How an antibody reads the acidic edge of an archaeal DsrE protein

The target is the sulfur reduction protein DsrE from an unclassified member of Candidatus Bathyarchaeota, and the sequence used here may be just one domain of it. DsrE-family proteins are associated with sulfur metabolism. The binder is an antibody Fv, with a heavy chain (HC) and a light chain (LC). Both the structures and the binding outcomes described here are computed from models of the complex; nothing was measured, and whether any design really binds is unknown.

Target sequence: MHFLFIISNPRLLIHLLGIAQASKEREHEVTIFFNEESVKLLLDHSALRGLEADMLACVTACEYSGIQEKDFVDGARMTSLGEVITIMEEADRTLFLG

Starting binder, HC then LC: VH: EVQLQESGPSLVKPSQTLSLTCSVTGDSVTNFGVSWIRKFPGNKLEYMGYISKSGDTTYHPSLKSRISITRDTSKNQYYLQLNSVTTEDTATYYCASLYRYVWGAGTTVTVSS VL: DIVLTQSPATLSVTPGDSVSLSCRASQSVYKNLHWYQQKSHESPRLLIKYVNQRMSGIPSRFSGSGSGTDFTLSINSVETEDFGMYFCQQIFELPLTFGGGTKLEIK

Backbone model:
Amino acid sequence: MHFLFIISNPRLLIHLLGIAQASKEREHEVTIFFNEESVKLLLDHSALRGLEADMLACVTACEYSGIQEKDFVDGARMTSLGEVITIMEEADRTLFLG
Amino acid sequence: EVQLQESGPSLVKPSQTLSLTCSVTGDSVTNFGVSWIRKFPGNKLEYMGYISKSGDTTYHPSLKSRISITRDTSKNQYYLQLNSVTTEDTATYYCASLYRYVWGAGTTVTVSS
Amino acid sequence: DIVLTQSPATLSVTPGDSVSLSCRASQSVYKNLHWYQQKSHESPRLLIKYVNQRMSGIPSRFSGSGSGTDFTLSINSVETEDFGMYFCQQIFELPLTFGGGTKLEIK
């Protein structure tokens, strides 16, 4: 299965990591969209270490926060809401964290 | 493993409707969406539109007035209709799951009198 | 629409040469760019997703780089099976668009 996690509250990171790890152990594909304040999590290389997921950041949230793609953890990228909507339509489940 | 195969007429007359079928094996059309993409003579690729796994459609603005993408979940098939074709619609047509990175083999349609 | 301009249009090389193919976007697509290969009478095959993520089964001689508006597909030591068309595609916004292609042919 393919899971899309949308995280907007960075305080929910530990819950995200637990659910994402459990999904990967069951051989599901995991995509995580970081929105609003949670885009700052993508600057924290140690907090996301070992996370096996496609990681996407809201371009608008990053621009508002002065965050540049070059400063992200490896494997993260900025994208538009249009791509996220397409991923949501294709995913088997979408989970909102915050 | 998902497989996609396009079929339909190889020759269509101008002003007629082009109708193509994308047959799916290996998974249900209710579990993924499909895009229609065409390649013109001269190798230009054009994204035409998309139908989601829930049946919602999105069309390229330049085709919106004459394109229809549908599906039949009981036959496990997607369909493309393109109305009022001209010789400029001559192309190889593909159905593809861009999300799963799977393309059909393509079918070439010539629009000619 | 985001326009992708590929250059050169044709690249003639001898097997064993190393080459670079260029794709330039009319506006930033960040890292939302894919590279496809299409050989004669075949459908397009995704080589590299998101600039530099090589698909399973694609040889390590293929690599991608870039971000924003300027992107490069590199082929180190071209082999005879590598000849064909190469396209870039942006997936940043709708409508999705493709570059005009680069033909890689034997010299």

Numbering runs sequentially along each chain, so it does not follow antibody numbering schemes. The site combines a helix carrying target Glu83, Thr86, Ile87, Glu89 and Glu90, the loop just after it with Ala91 and Asp92, and a strand and loop running from Arg77 to Ser80. Val59, Glu63 and Glu69 come from other helices. In the starting model, HC mostly covers the end of the acidic helix, while LC reaches the strand and the residues around Val59. Each step below makes one or more replacements in the best design so far.

Step 1 makes the replacement I91V in LC, in the third CDR loop. It is predicted to bind more tightly, and becomes the best design so far. Ile91 lightly touches target Arg77 and Glu83; the smaller Val91 touches only Glu83. Elsewhere, HC Tyr99 loses its contact with target Ile87. These changes amount to less contact, not more, so they do not explain the gain.

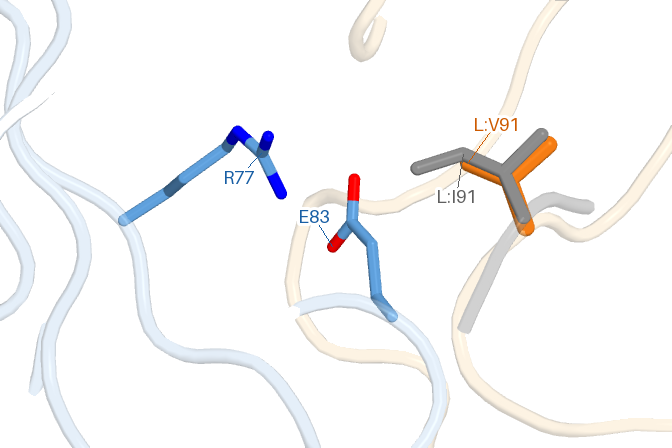
LC I91V near target Arg77 and Glu83, with the old side chain in gray, the new one in orange and the target in blue. Throughout, dashed lines are the polar contacts of just the one model drawn; the text counts only contacts that most of the models share.

Step 2 pairs Y50T in the second CDR of HC with K31N in the first CDR of LC. The pair is predicted to destabilize the complex severely, so the best design so far stays. HC Tyr50 hydrogen-bonds to target Glu90 and lies against it, while LC Lys31 rests on Glu69. The variant's placement is too uncertain to read new contacts. Threonine's smaller size and the loss of lysine's positive charge beside an acid may both matter, but the two are not separated.

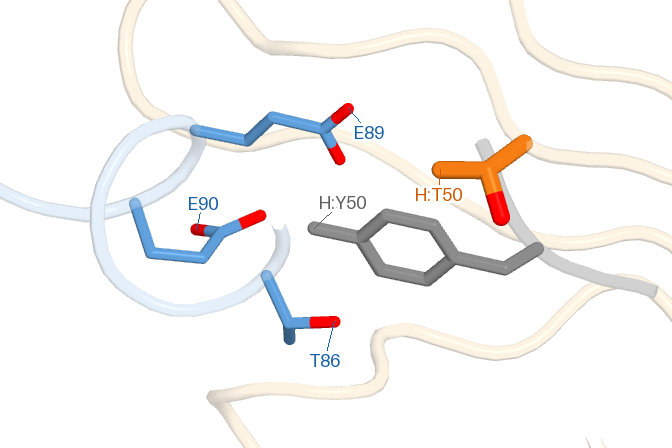
HC Y50T near target Thr86, Glu89 and Glu90.

Step 3 is a single replacement, Y99E, in the third CDR of HC. It is expected to reduce affinity greatly, and is not kept. Tyr99 leans on target Glu90; the model gives no reliable position for Glu99. A likely reason is charge: a negative side chain now faces a negative patch.

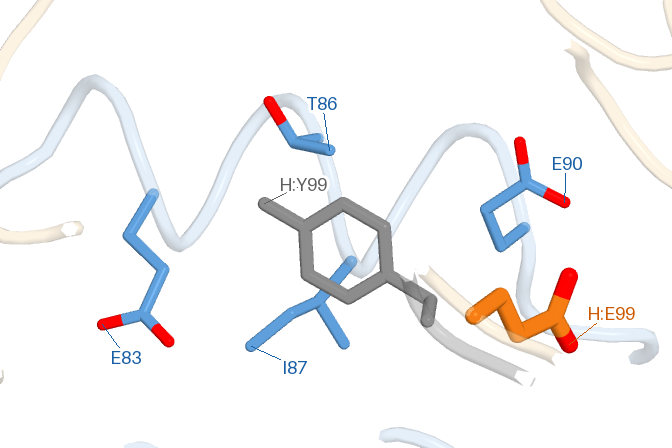
HC Y99E near target Glu83, Thr86, Ile87 and Glu90.

Step 4 combines Y50H and Y99F in HC with Y30S and F92Y in LC. The result is predicted to be a far weaker binder, and the best design so far is unchanged. LC Tyr30 lies against target Val59 and Met78 and hydrogen-bonds to Glu63, while LC Phe92 covers Val59, Thr79 and Ser80. Both HC tyrosines contact Glu90. Swapping Tyr30 for a small serine probably gives up useful surface, but with four changes at once no single one can be blamed.

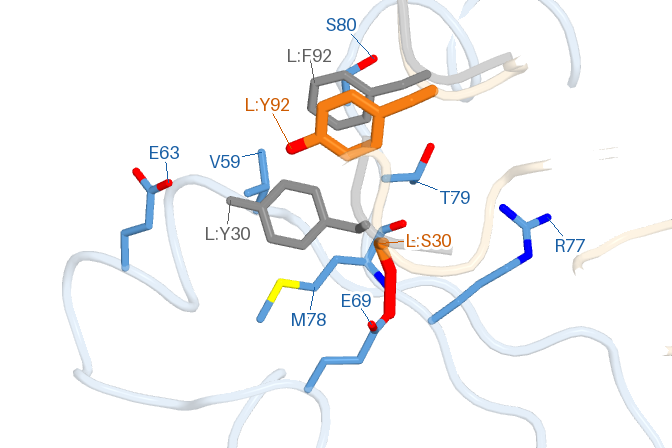
LC Y30S and F92Y near target Val59, Glu63, Glu69, Arg77, Met78, Thr79 and Ser80.

Step 5 brings F32T and Y99V in HC together with Y30F and N32H in LC. It comes out far behind in the prediction, and none of the four is carried forward. HC Phe32 only grazes target Glu90, but LC Asn32 hydrogen-bonds to Arg77 and, through its side chain, to the backbone of Met78. No dependable contacts can be assigned to the variant. Histidine's different size and shape may disturb that pairing, though the group hides individual effects.

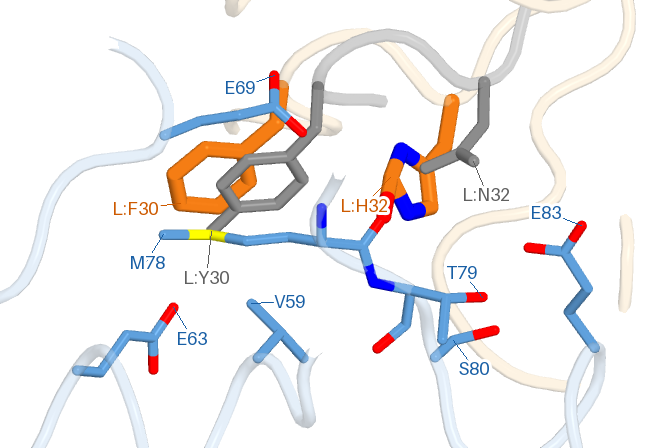
LC Y30F and N32H near target Val59, Glu63, Glu69, Met78, Thr79, Ser80 and Glu83.

Step 6 makes F92G, alone, in the third CDR of LC. It is predicted to bind much more weakly, and Phe92 stays. The phenylalanine ring rests on target Val59, Thr79 and Ser80, and the residue's backbone hydrogen-bonds to Ser80. Glycine has no side chain to fill that space, which plausibly accounts for the drop.

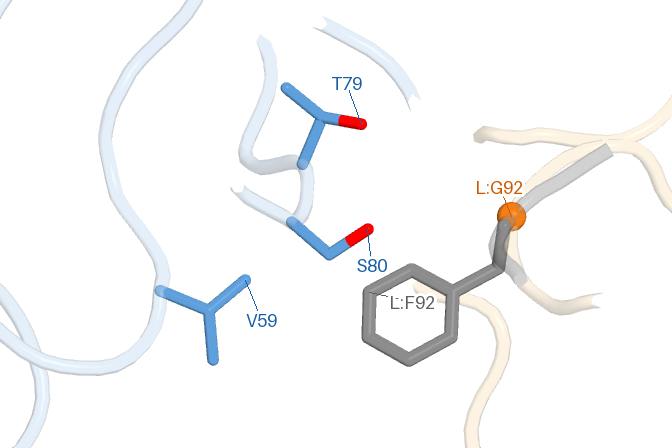
LC F92G near target Val59, Thr79 and Ser80.

Step 7 joins S52D in the second CDR of HC to N32G in LC. The pair is expected to be a much weaker binder and is set aside. HC Ser52 sits against target Glu89, so an aspartate there would put like charges together. Glycine at LC 32 has no side chain to bond with Arg77 or the Met78 backbone. Either change could be costly; the step cannot say which is.

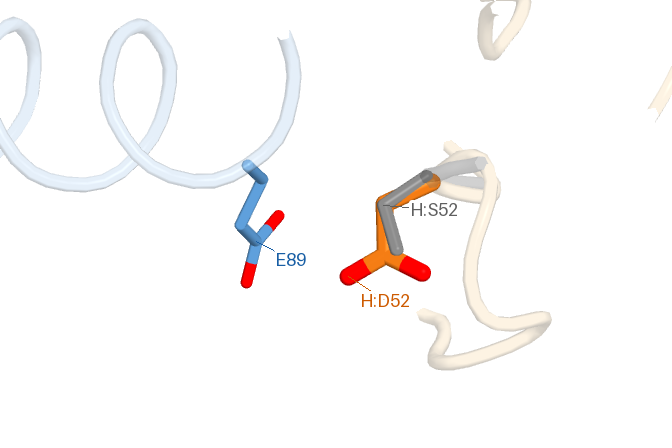
HC S52D, laid onto the earlier design's pose, near target Glu89.

Step 8 makes G33Y in HC and N32L, V91K and F92Y in LC. The set is predicted to destabilize the complex badly, leaving the best design so far in place. HC Gly33 offers a backbone hydrogen bond to target Glu90, and a bulky tyrosine may not fit where glycine did. LC Leu32 also lacks the polar group that Asn32 uses. The effects cannot be told apart.

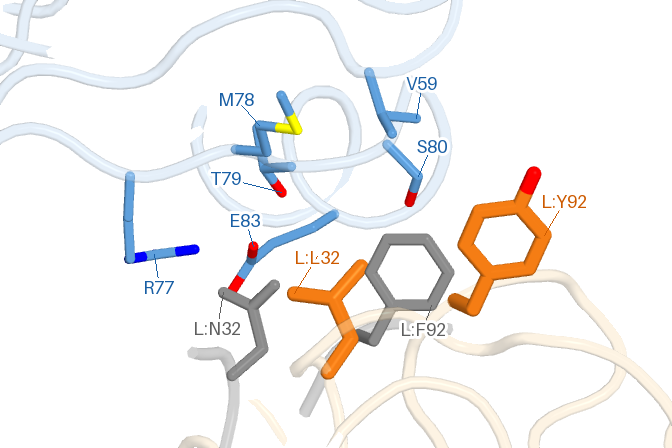
LC N32L and F92Y near target Val59, Arg77, Met78, Thr79, Ser80 and Glu83.

Step 9 pairs K53R in the second CDR of HC with L94K in the third CDR of LC. It comes out ahead in the prediction and becomes the best design so far. HC Arg53 keeps lysine's salt bridge with target Asp92 and its side-chain hydrogen bonds to the backbone of Glu90 and Ala91, and now also lies along Glu89. LC Leu94 has no lasting contact, whereas Lys94 hydrogen-bonds to Thr86. Basic side chains plausibly suit this acidic edge, though the two contributions are not separated.

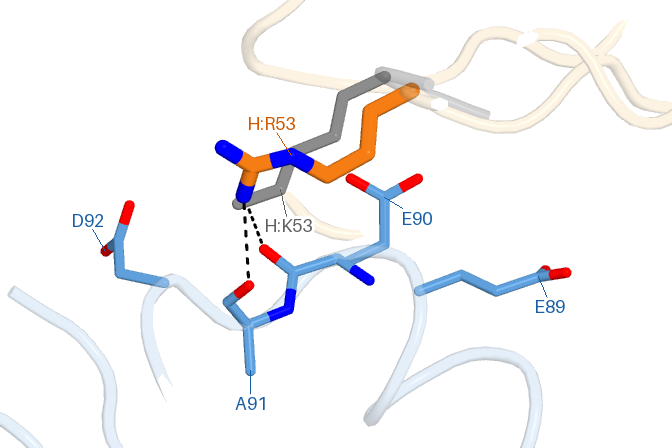
HC K53R near target Glu89, Glu90, Ala91 and Asp92.

Step 10 makes N32L by itself in LC. It is predicted to bind far more weakly, so Asn32 remains. Asn32 bonds to target Arg77 and to the backbone of Met78, and leucine's greasy side chain cannot form hydrogen bonds. That loss is the likeliest reason.

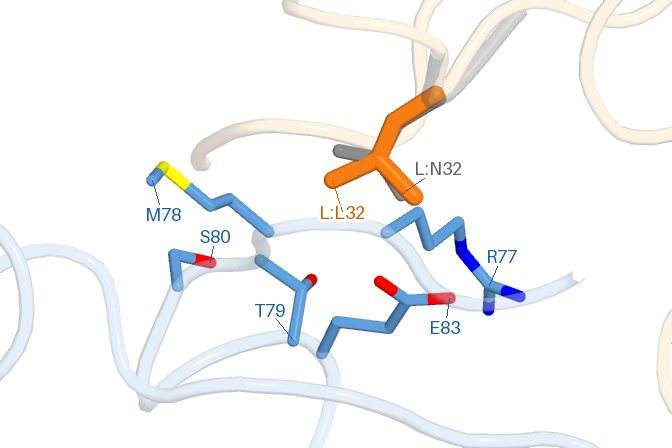
LC N32L, laid onto the earlier design's pose, near target Arg77, Met78, Thr79, Ser80 and Glu83.

Step 11 is Y99V in HC, also alone. It is expected to reduce affinity greatly and is not adopted. Here the model does place the new side chain, and Val99 still rests on target Glu90 as Tyr99 did. The listed contacts therefore do not explain the drop; the loss of the larger aromatic ring is only a possible cause.

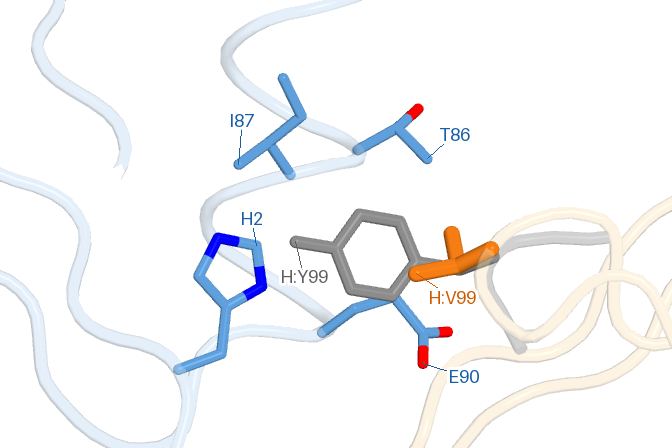
HC Y99V near target His2, Thr86, Ile87 and Glu90.

Step 12 makes E93Q in the third CDR of LC. Predicted affinity is essentially unchanged, and the best design so far stays as it is. Glu93 skims target Ser80; Gln93 does the same and also lightly meets Glu83. Removing a negative charge near Glu83 looks harmless here, but the contacts are slight.

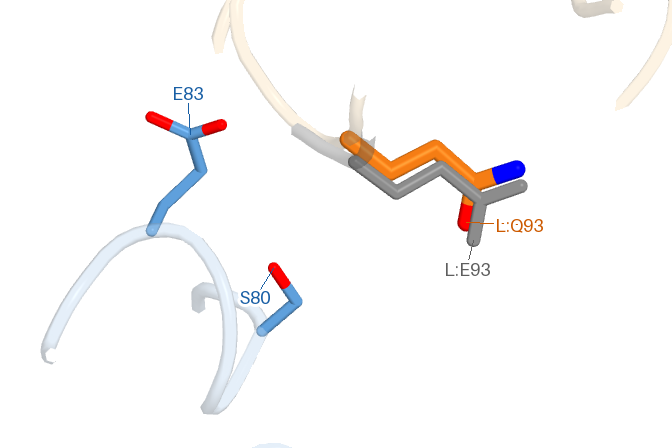
LC E93Q near target Ser80 and Glu83.

Step 13 replaces LC Tyr30 with methionine, Y30M. It comes out far behind in the prediction, and Tyr30 is retained. The tyrosine lies across target Val59, Glu69 and Met78. Methionine is hydrophobic too, but it lacks the ring and the hydroxyl, which may be why it is a poor stand-in.

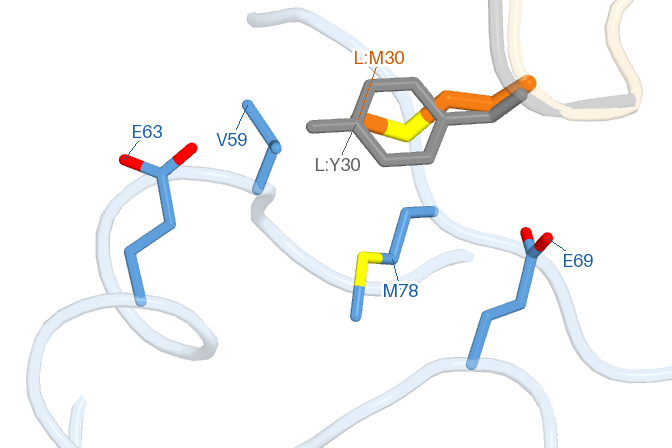
LC Y30M near target Val59, Glu63, Glu69 and Met78.

Step 14 makes F92L in LC. It is predicted to bind about as well as the best design so far, which is kept. Leu92 still covers target Thr79 and Ser80 and keeps the backbone hydrogen bond to Ser80, but loses Val59. Leucine probably retains enough hydrophobic bulk to compensate.

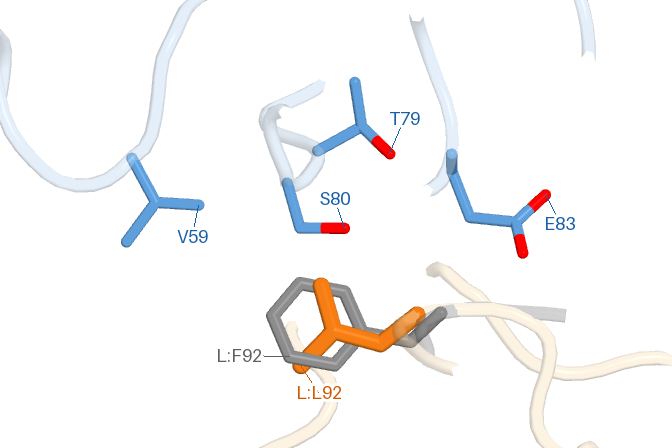
LC F92L near target Val59, Thr79, Ser80 and Glu83.

Step 15 combines V34L, R53K and D56S in HC with E93Q in LC. It is predicted to stabilize the complex, and all four are carried forward. Lys53 gives up arginine's salt bridge with target Asp92 but bonds to the backbone of Glu89 and Ala91. Asp56 had sat near like-charged Glu89, and Ser56 removes that clash of charges, a plausible source of benefit. Elsewhere, HC Tyr99 gains a hydrogen bond to Glu83 and LC Lys94 a salt bridge with it, while LC Tyr50 loses its bond there. Position 34 has no lasting contact, and the gain belongs to the group.

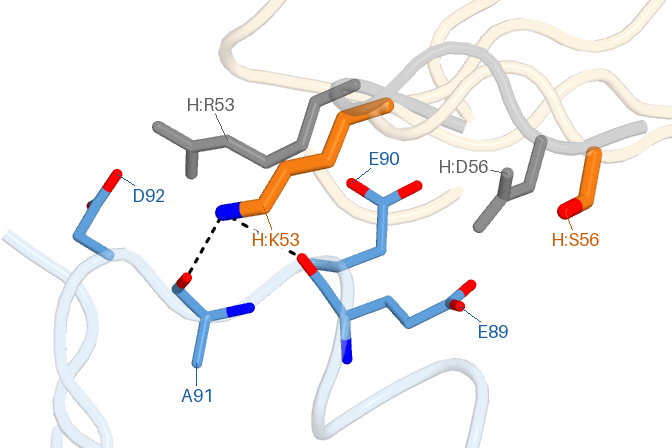
HC R53K and D56S near target Glu89, Glu90, Ala91 and Asp92.

Step 16 makes K53N, S54A and Y99E in HC and Y50F in LC. The set is expected to be a far weaker binder and is dropped. Asn53 lacks the positive charge of Lys53, and Glu99 returns a negative charge beside target Glu83 and Glu90. Y99E also did badly alone in step 3, so it may weigh heavily here, but the other three remain unresolved.

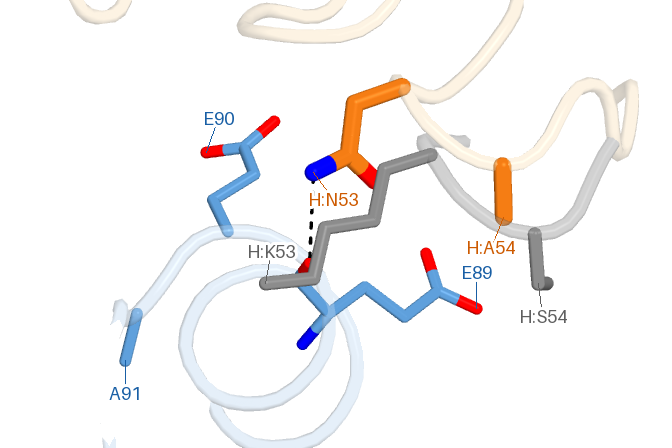
HC K53N and S54A near target Glu89, Glu90 and Ala91.

Step 17 brings Y50F in HC together with Y30A, Y50F and L96F in LC. The combination is predicted to destabilize the complex strongly, and the best design so far holds. Both Tyr50 residues lose a hydroxyl: the HC one bonds to target Glu90, the LC one to Arg77. Alanine at LC 30 is also much smaller than the tyrosine covering Val59, Glu69 and Met78. Any of these could contribute.

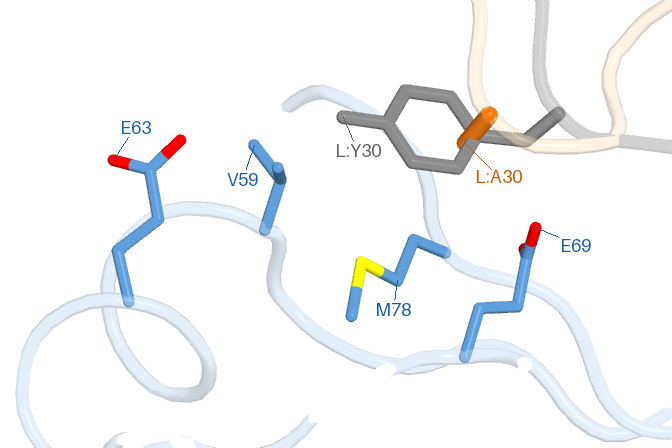
LC Y30A near target Val59, Glu63, Glu69 and Met78.

Step 18 joins S52I in HC to Y30F, Y50W and F92L in LC. It is predicted to bind far more weakly, and none of the four is kept. F92L was nearly neutral alone in step 14, so the trouble more likely involves the others. Phe30 and Trp50 both lack tyrosine's hydroxyl, yet the model's uncertain placement leaves the cause open.

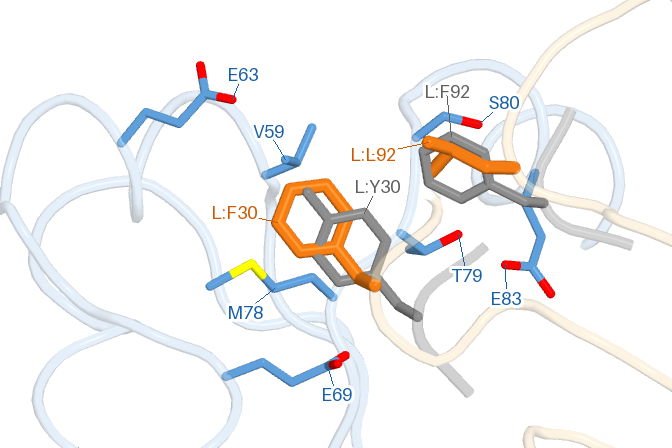
LC Y30F and F92L near target Val59, Glu63, Glu69, Met78, Thr79, Ser80 and Glu83.

The overall best is therefore the design from step 15, predicted to bind far more tightly than the start. It differs by V34L and D56S in HC and I91V, E93Q and L94K in LC; HC position 53 is lysine again.

Final binder, HC then LC: VH: EVQLQESGPSLVKPSQTLSLTCSVTGDSVTNFGLSWIRKFPGNKLEYMGYISKSGSTTYHPSLKSRISITRDTSKNQYYLQLNSVTTEDTATYYCASLYRYVWGAGTTVTVSS VL: DIVLTQSPATLSVTPGDSVSLSCRASQSVYKNLHWYQQKSHESPRLLIKYVNQRMSGIPSRFSGSGSGTDFTLSINSVETEDFGMYFCQQVFQKPLTFGGGTKLEIK

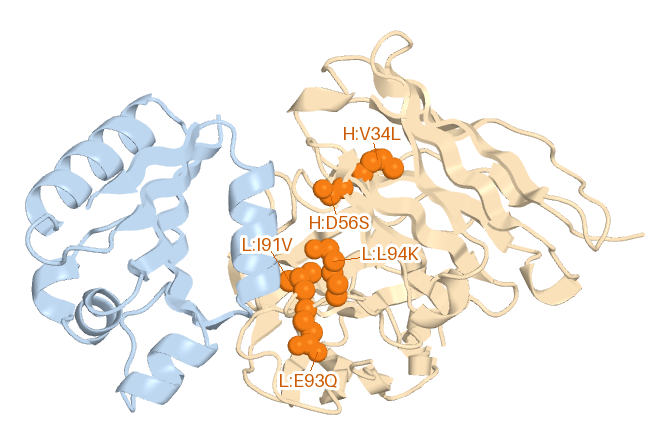
The whole final complex, with the target in pale blue, the binder in pale orange and the side chains that differ from the start as orange spheres.

What does this target seem to want? On HC, the predictions favor tyrosine at 99, facing target Glu83, Thr86 and Glu90: glutamate and valine each fail there alone. Tyrosine at 50 and glycine at 33 also touch Glu90, but were changed only within groups, so their importance is likely rather than shown. Position 53 favors a long basic side chain; lysine and arginine both appear in leading designs, while asparagine appears only in a failing group.

On LC, the predictions favor asparagine at 32 for its hydrogen bonds to Arg77 and the Met78 backbone, and tyrosine at 30 over Val59, Glu69 and Met78. Leucine at 32 and methionine at 30 each fail alone. Position 92 needs hydrophobic bulk: phenylalanine and leucine score alike alone, and glycine fails. Tyrosine at 50, on Arg77, was only ever changed in losing groups. Lysine at 94 looks helpful beside Glu83 and Thr86, though it arrived with a partner.

The thing to avoid is negative charge facing Glu83, Glu89 and Glu90. Y99E shows this most directly; S52D and D56S agree, but only within groups. Positive charge is not welcome everywhere by default, since V91K sits in a failing set.